# Shaping a nanobody against Nocardia pyrroloquinoline quinone biosynthesis protein D

The starting design is a 119-residue nanobody that meets its target, pyrroloquinoline quinone biosynthesis protein D from Nocardia, with all three binding loops (CDRs).

Target sequence: MTVSEASVPRLRAGVRLARDAARGDLALLPEGVVVLNDTAAAVLALCDGSSSVGRIVERLAAEYDGVRMTDVSELLERLARRRVVALDG

Starting design: QVQLVESGGGLVQPGGSLRLSCAASGFEYNLLEMYWVRQAPGKGPEWLSHMRGRGRTTKYTDSVKGRFTISRDNAKNTLYLQMNSLKPDDTAVYYCVADKRFSIGNDYWGQGTQVTVSS

Structure prediction before any mutation:
């Protein structure tokens, strides 16, 4: 499935975001853990089931330089394959 | 391809200071998330600190908090670790590690620099 500007991501059921003192941000799944860097965690924090990918990119651009749609969409595709997020839209 | 080169390690007495450097090349430096990791003899890797965004926020593990300071010089594409009040337990190989932004699982590692804290 291809993620587009209109896609609306949300965390899948059973997924929680957490912070580890040594490793930083984590996505906790029933079957395991995905380690997130800061920018990946920032994307996931905005995956509320109400914001489109385009909206998420706009919000990130207020805090980070050089945010591209493809950066966010490619990350979300990988996270969907890992069962971290689901996409509506 | 991202390349990371650490320098500045050496032998130092307890209570002393060292400043480690990590020169980054092969990718847009401002698009990297960067970390310091150390590995002491017989132990697994310990993730010490990272710098995110434009250097606005830093996080440290408890064992080094207050003694170590991470910083970056974007003009020189270099990450620094200032280490003060060094203890024998800080003896380790220190690695610079980077991820590309918006990434999971793609860590780039330098070759490491040895720090030895001993009388």
């Amino acid at each position: 499935m291809t993620v587009s500007e209109a896609s609306v991501p949300r965390l899948r059921a059973g997924v929680r975001l957490a912070r580890d003192a040594a490793r930083g941000d984590l996505a906790l799944l029933p079957e395991g853990v995905v380690v997130l860097n800061d920018t990946a965690a920032a994307v996931l924090a905005l995956c509320d089931g109400s914001s489109s990918v385009g909206r998420i990119v706009e919000r990130l651009a207020a805090e980070y330089d050089g945010v591209r749609m493809t950066d966010v969409s490619e990350l979300l595709e990988r996270l969907a394959r890992r069962r971290v997020v689901a996409l509506d839209g | 391809q991202v390349q990371l080169v650490e320098s500045g390690g050496g032998l130092v007495q307890p209570g002393g200071s060292l400043r480690l450097s990590c020169a980054a090349s092969g990718f847009e430096y401002n698009l990297l998330e960067m970390y310091w990791v150390r590995q002491a003899p017989g132990k697994g890797p310990e993730w010490l600190s990272h710098m995110r965004g434009r250097g606005r926020t830093t996080k440290y593990t408890d064992s080094v908090k207050g003694r170590f300071t991470i910083s970056r010089d974007n003009a020189k594409n270099t990450l620094y670790l200032q280490m003060n009040s060094l203890k024998p337990d800080d003896t380790a190989v220190y690695y610079c590690v980077a991820d590309k932004r918006f990434s999971i699982g793609n860590d780039y590692w330098g070759q490491g620099t040895q720090v030895t804290v001993s009388s």

In the binder's CDR3, Phe102 lies against a largely hydrophobic patch. In CDR1, Glu33 hydrogen-bonds to the backbone of target Asp38 and Thr39, while CDR2 arginines form salt bridges with target Asp38 and Asp65.

All structures and binding effects here are computed predictions, not measurements. Numbering is sequential along each chain rather than by an antibody scheme, and substitutions are always made in the binder, on the running best.

## 1. p.Glu33His, p.Phe102Arg and p.Asp107Ser

Binder Glu33 touches target Asn37, Asp38 and Thr39, Phe102 meets target Thr39, Val43, Leu60, Val67, Asp71 and Leu75, and Asp107 has no steady partner. Is this variant a stronger or weaker binder than the starting design?

Prediction: Much weaker, with no reliable pose. Putting a charge against the hydrophobic patch is a plausible cause, but the three substitutions cannot be separated.

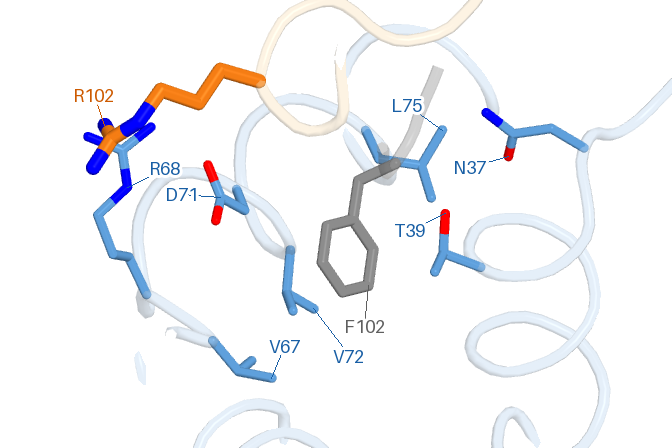
Binder p.Phe102Arg is overlaid on the earlier pose, old side chain gray and new orange, with target residues including Thr39, Val67 and Leu75 in blue. Each close-up shows one of several predicted models, with close polar atoms joined by dashes; only those that persist from model to model count as bonds in the text.

## 2. p.Glu33Gln and p.Phe102Asn

Amides replace binder Glu33, which bonds to the target backbone, and Phe102, which covers the hydrophobic patch. Could you tell me whether this tends to improve or spoil binding?

Prediction: It tends to spoil it, and the binder's placement is uncertain. Glutamine may accept hydrogen bonds less strongly than glutamate, and asparagine offers little nonpolar surface; either could matter.

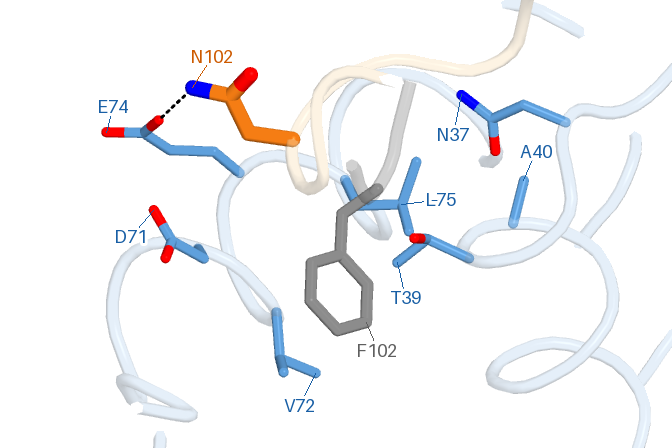
Binder p.Phe102Asn is shown with target Thr39, Asp71, Val72 and Leu75.

## 3. p.His50Tyr and p.Phe102Asp

Binder His50, in CDR2, only grazes target Asp38, while Phe102 rests on the hydrophobic patch. Is this pair favourable or unfavourable for binding?

Prediction: Strongly unfavourable. No dependable pose emerges. Burying aspartate among nonpolar side chains is probably costly, though the tyrosine may contribute too.

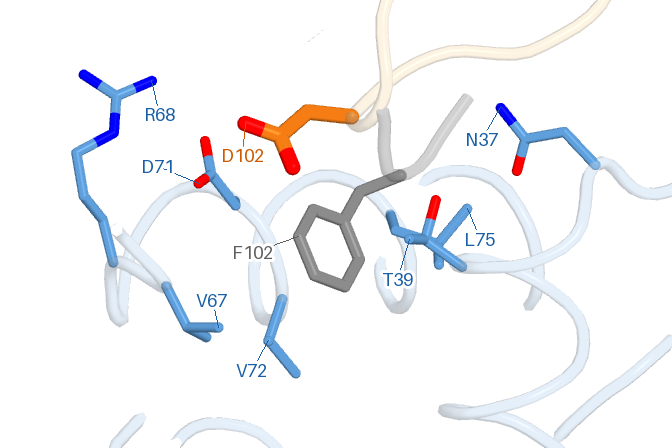
Binder p.Phe102Asp is overlaid on the earlier pose near target Thr39, Val67 and Asp71.

## 4. p.Arg101Gln

In CDR3, Arg101 leans on target Thr39 and hydrogen-bonds to the backbone of target Asp65. Is the glutamine variant stronger or weaker than the running best?

Prediction: Stronger, and it becomes the running best. Gln101 keeps both interactions, while binder Leu31 gains contact with target Gly66, and binder Phe102 with target Val72. A shorter, neutral hydrogen-bond donor apparently suffices and may let the loops settle closer.

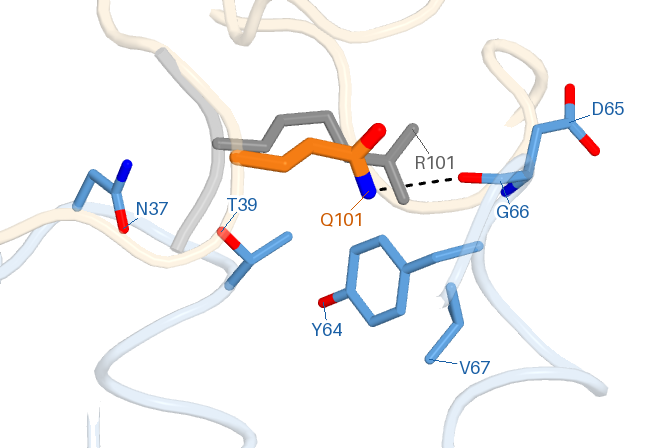
Binder p.Arg101Gln appears beside target Thr39, Asp65 and Gly66.

## 5. p.Arg54Lys

In CDR2, Arg54 forms a salt bridge with target Asp65, touches target Glu63 and Tyr64, and bonds to the target backbone at Ala61 and Glu63. Does lysine tend to improve or spoil binding?

Prediction: It seems to do neither, so arginine stays. Lys54 touches target Glu63 and Asp65 and preserves the salt bridge, which may explain the similar result.

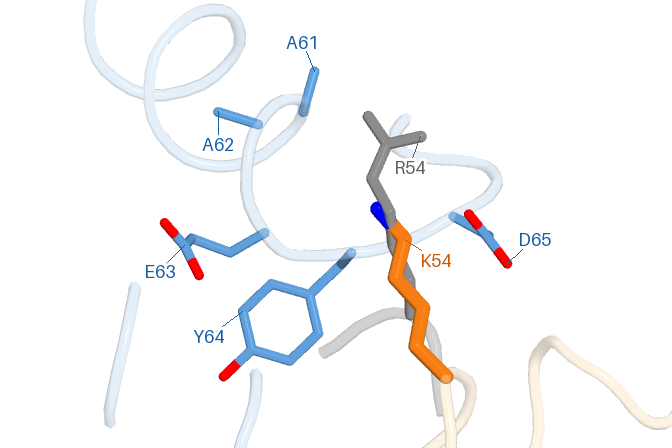
Binder p.Arg54Lys is shown with target Ala61 through Asp65.

## 6. p.Glu33Asp and p.Asp99Tyr

Binder Glu33 hydrogen-bonds to target Asp38 and Thr39, and Asp99 in CDR3 rests against target Asn37. Are these substitutions favourable or unfavourable?

Prediction: Unfavourable, with no trustworthy pose. Aspartate may be too short to reach the target backbone, or tyrosine may crowd target Asn37.

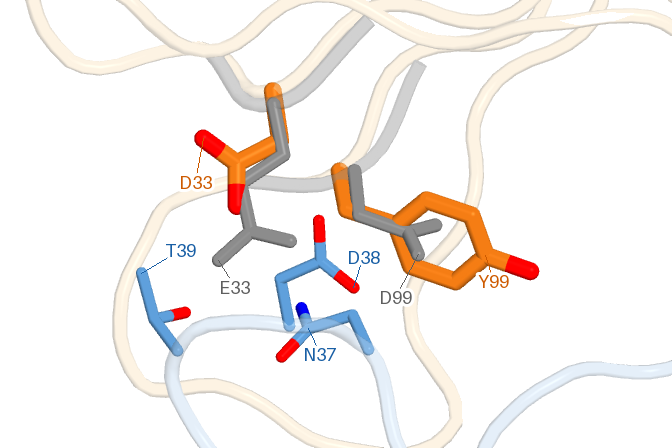
Binder p.Glu33Asp and p.Asp99Tyr appear with target Asn37, Asp38 and Thr39.

## 7. p.Ser103Pro

Ser103, in CDR3, hydrogen-bonds to target Asn37. Does proline here make a stronger or weaker binder?

Prediction: Much weaker, and the binder cannot be placed with confidence. Proline has neither a hydroxyl nor a backbone NH, so it probably loses that bond, and it may also bend the loop.

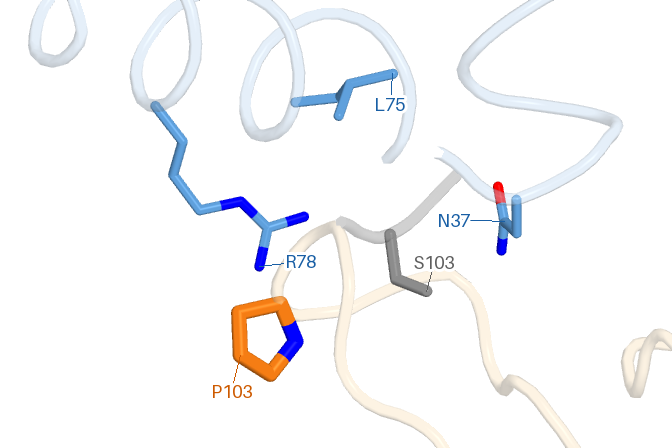
Binder p.Ser103Pro is overlaid on the earlier pose beside target Asn37, Leu75 and Arg78.

## 8. p.Phe102Asp

Binder Phe102 now has target Val43, Leu60, Val67, Val72 and Leu75 among its neighbours. Would you expect aspartate alone to improve or spoil binding?

Prediction: It spoils it badly, leaving no reliable pose. This isolates the position's importance. The likely costs are lost hydrophobic packing and a negative charge near target Asp71.

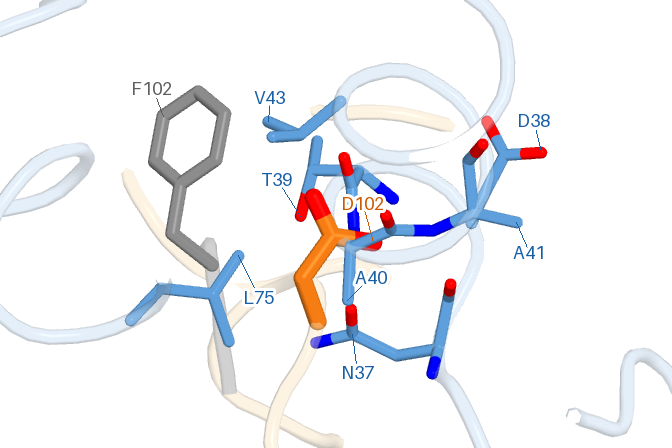
Binder p.Phe102Asp is overlaid on the earlier pose with target Thr39, Val43 and Leu75.

## 9. p.Arg52Val and p.Ser103Thr

Arg52 in CDR2 forms a salt bridge with target Asp38, and binder Ser103 bonds to target Asn37. Is this pair favourable or unfavourable for binding?

Prediction: Favourable, and both are carried forward. Val52 fits against target Asp38 and Tyr64, Thr103 bonds through its backbone to target Asn37, and binder Arg56 reaches target Glu63. The salt bridge from position 52 appears dispensable, perhaps offset by compact packing, but neither substitution can take sole credit.

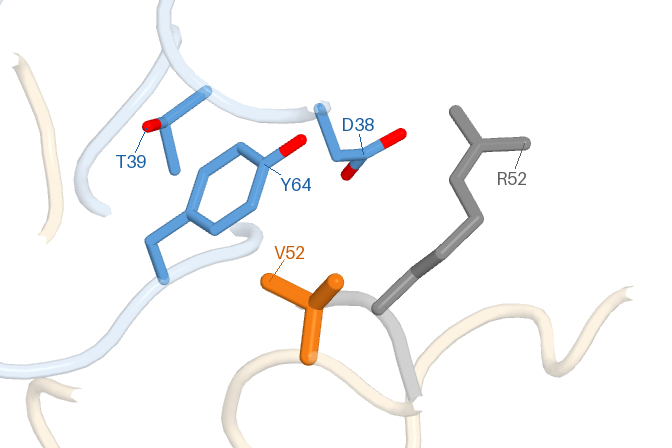
Binder p.Arg52Val is shown with target Asp38, Thr39 and Tyr64.

## 10. p.Arg54Lys

In the running best, binder Arg54 now touches target Asp65 and forms a salt bridge with it. Is the lysine variant stronger or weaker in this setting?

Prediction: Stronger, and it is kept. Lys54 retains the bridge, binder Asp99 gains packing and a hydrogen bond with target Asn37, and binder Lys59 meets target Ala21. The same substitution looks neutral in design 5, so its benefit seems to depend on the changes at positions 52 and 103.

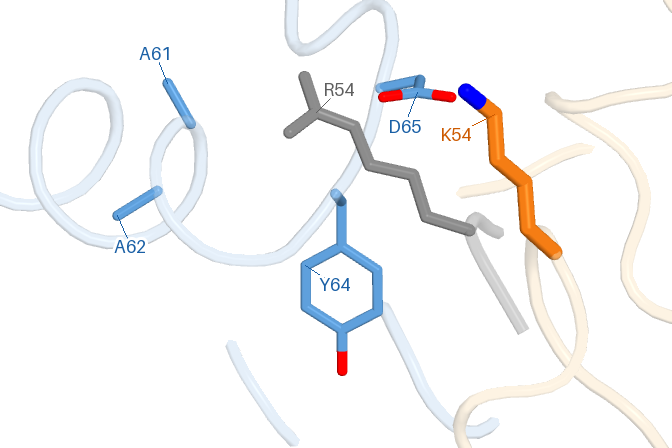
Binder p.Arg54Lys appears beside target Ala61, Ala62, Tyr64 and Asp65.

## 11. p.Phe102Trp

Binder Phe102 contacts target Thr39, Val43, Leu60, Val67, Asp71 and Val72. Could you tell me whether a larger aromatic tends to improve or spoil binding?

Prediction: It tends to spoil it severely. Trp102 keeps most of those contacts, trading target Val72 for Tyr64, but binder Glu33 loses a hydrogen bond to target Asn37 and binder Leu31 leaves target Asp65. The extra bulk may shift the rest of the interface.

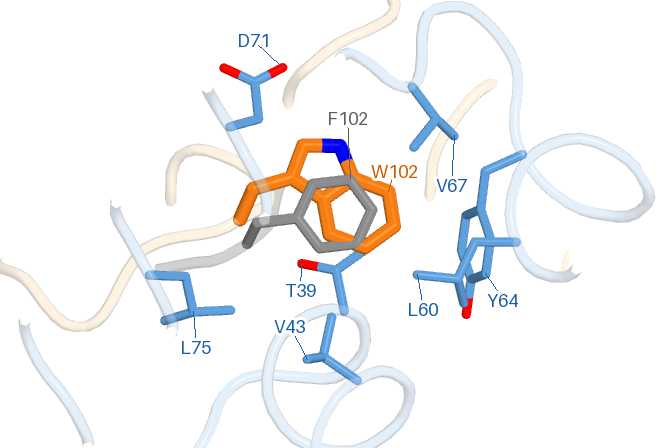
Binder p.Phe102Trp is shown among target Val43, Leu60, Tyr64 and Val67.

## 12. p.Gly105Pro

Gly105, in CDR3, has no steady contact with the target. Is proline here favourable or unfavourable?

Prediction: Strongly unfavourable. Pro105 gains target Val35, Leu36 and Asn37, while packing is lost between binder Asp99 and target Asn37, and between binder Lys59 and target Ala21. With these neighbours in the loop, the rigid ring may cost more in strain than its contacts repay.

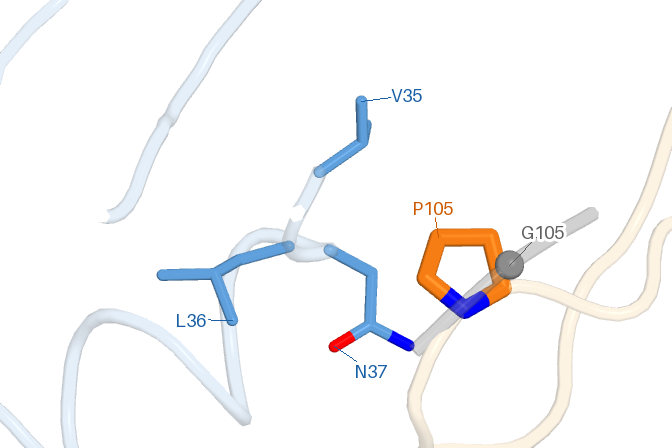
Binder p.Gly105Pro appears with target Val35, Leu36 and Asn37.

## 13. p.Tyr29Leu

Tyr29, in CDR1, has no lasting partner on the target. Is the leucine variant stronger or weaker than the running best?

Prediction: Stronger, and it is carried forward. Leu29 makes no steady contact either, so direct interactions do not explain the gain. A shift in the loop is possible, since neighbouring Asn30 now hydrogen-bonds to target Asp65. Binder Arg56 also takes over from Lys59 in a salt bridge with target Asp38.

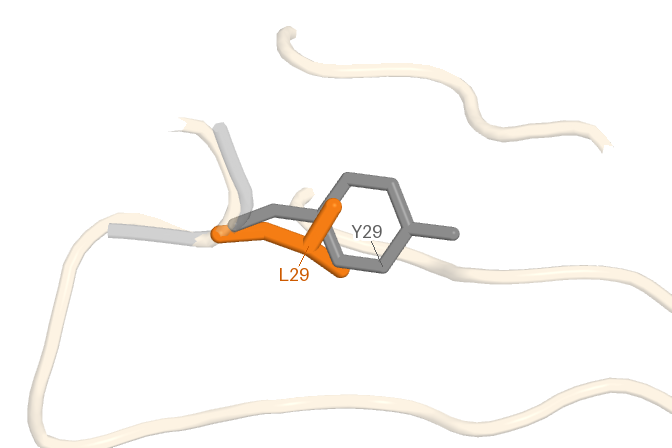
Binder p.Tyr29Leu is shown with no target residue near enough to draw.

## 14. p.Lys54Asn, p.Gln101Arg and p.Phe102Gln

Binder Lys54 pairs with the charge of target Asp65, Gln101 bonds to that residue's backbone, and Phe102 covers the hydrophobic patch. Do these substitutions tend to improve or spoil binding?

Prediction: They spoil it badly, and the pose is uncertain. A polar residue at 102 is again a suspect, but this design also removes a positive charge at 54 and reverses the substitution from design 4.

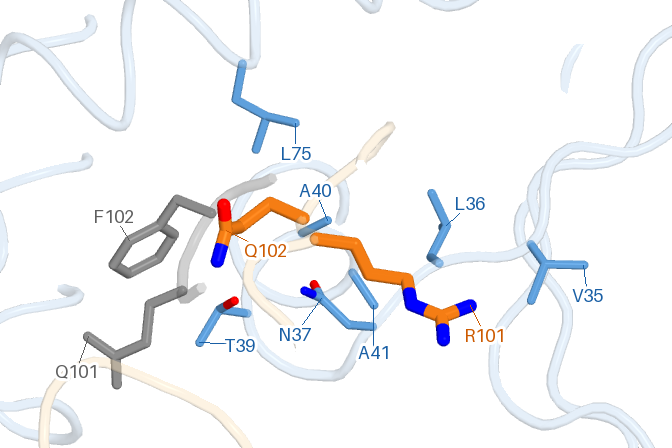
Binder p.Phe102Gln and p.Gln101Arg are overlaid on the earlier pose near target Asn37, Thr39 and Leu75.

## 15. p.Leu31Thr

Leu31, in CDR1, lies against target Asp65. Is threonine favourable or unfavourable for binding?

Prediction: Unfavourable. Thr31 still touches target Asp65, while binder Arg56 loses its bonds to target Asp38 and Tyr64 and binder Lys59 regains its salt bridge. These exchanges do not clearly explain the result; the smaller, more polar side chain may simply pack less well.

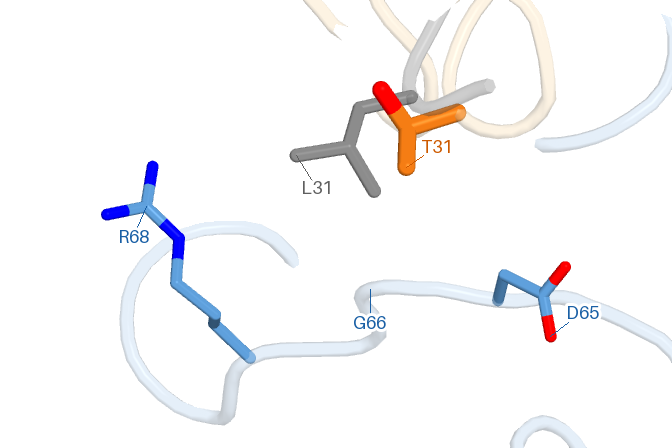
Binder p.Leu31Thr appears beside target Asp65, Gly66 and Arg68.

## 16. p.Val52Ser, p.Thr58Ser and p.Lys59Gln

In CDR2, Val52 sits against target Asp38 and Tyr64, Thr58 brushes target Asp38, and Lys59 grazes target Ala21. Is this variant a stronger or weaker binder?

Prediction: Much weaker. Ser52 hardly reaches its partners, Ser58 has no steady contact, and Gln59 hydrogen-bonds to target Arg19. Binder Lys54 and Arg56 lose their salt bridges. Reduced packing at 52 may loosen the loop, although any of the substitutions could contribute.

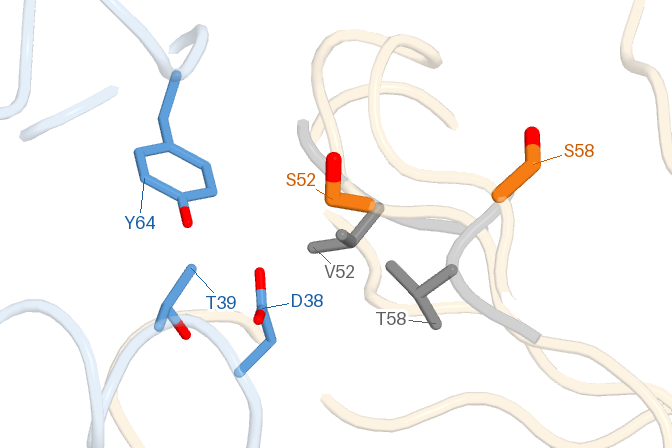
Binder p.Val52Ser and p.Thr58Ser are shown with target Asp38, Thr39 and Tyr64.

## 17. p.Ile104Leu, p.Gly105Pro and p.Asp107Tyr

In CDR3, Ile104 touches target Leu75 and Leu79 and bonds through its backbone to target Arg78. Binder Gly105 and Asp107 have no steady partners. Would you expect this combination to improve or spoil binding?

Prediction: It tends to improve it, and all three are kept. Leu104 meets target Leu75, Pro105 lies along target Val35, Leu36 and Asn37, and Tyr107 has no steady contact. Proline makes the same contacts in design 12 with the opposite outcome, so one or both accompanying substitutions may help the loop accommodate it.

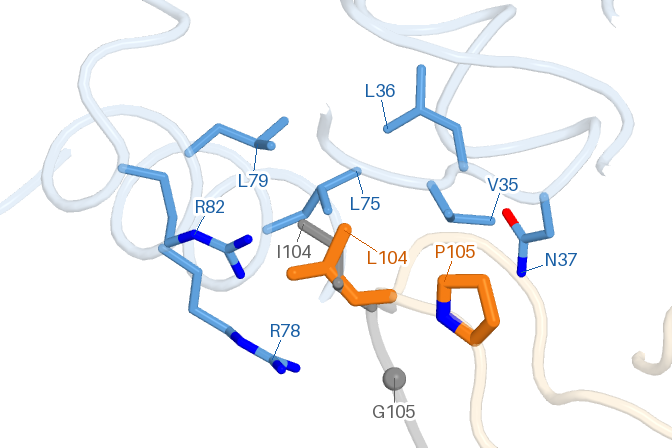
Binder p.Ile104Leu and p.Gly105Pro appear with target Val35, Leu36, Asn37 and Leu75.

## 18. p.Arg56Gly

Arg56, in CDR2, forms a salt bridge with target Asp38 and a hydrogen bond with target Tyr64. Is removing its side chain favourable or unfavourable?

Prediction: Neither; it looks neutral, and the running best stays. Gly56 has no steady contact. The arginine's bonds may only just repay the cost of ordering a flexible side chain and stripping water from it.

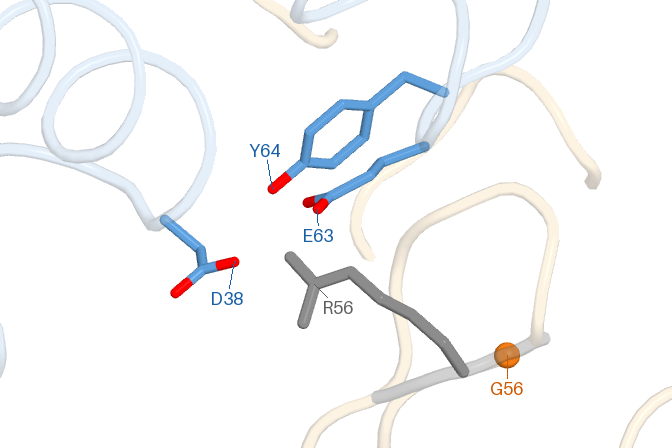
Binder p.Arg56Gly is shown with target Asp38, Glu63 and Tyr64.

## What does this target want from a binder?

Design 17 is the overall best, predicted to bind far better than the start and with a confidently modelled interface. It carries p.Tyr29Leu, p.Arg52Val, p.Arg54Lys, p.Arg101Gln, p.Ser103Thr, p.Ile104Leu, p.Gly105Pro and p.Asp107Tyr.

Final design: QVQLVESGGGLVQPGGSLRLSCAASGFELNLLEMYWVRQAPGKGPEWLSHMVGKGRTTKYTDSVKGRFTISRDNAKNTLYLQMNSLKPDDTAVYYCVADKQFTLPNYYWGQGTQVTVSS

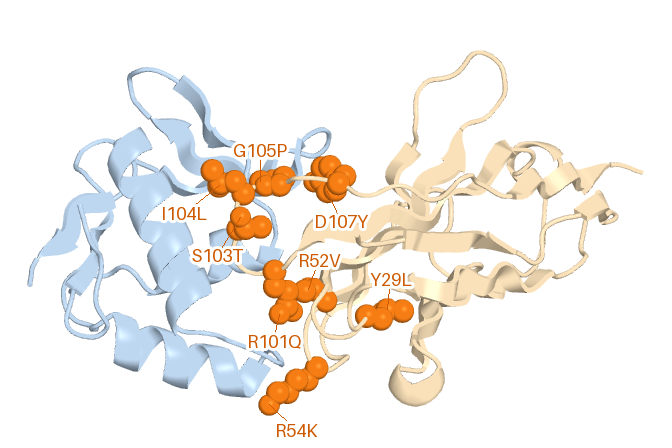
The final complex shows the target in pale blue and the binder in pale orange, with side chains that differ from the start as orange spheres.

Above all, the predictions favour phenylalanine at binder position 102, against target Val43, Leu60, Tyr64, Val67 and Val72. Around it, they favour hydrogen bonds to target Asn37, Asp38 and Thr39, supplied by binder Glu33, Asp99 and the CDR3 backbone, with a neutral glutamine at 101 reaching the backbone of target Asp65.

Elsewhere in the binder, they favour leucine at 29 and 31, compact valine at 52 together with threonine at 103, and lysine at 54 once that pair is present. Proline at 105 is favoured only in the design that also has Leu104 and Tyr107.

The predictions argue against polar, charged or larger residues at 102, proline at 103, threonine at 31, and the combinations that shorten Glu33 or trim CDR2. They also caution against judging by contacts alone, since a salt bridge can go at no apparent cost and new packing can accompany a much poorer design.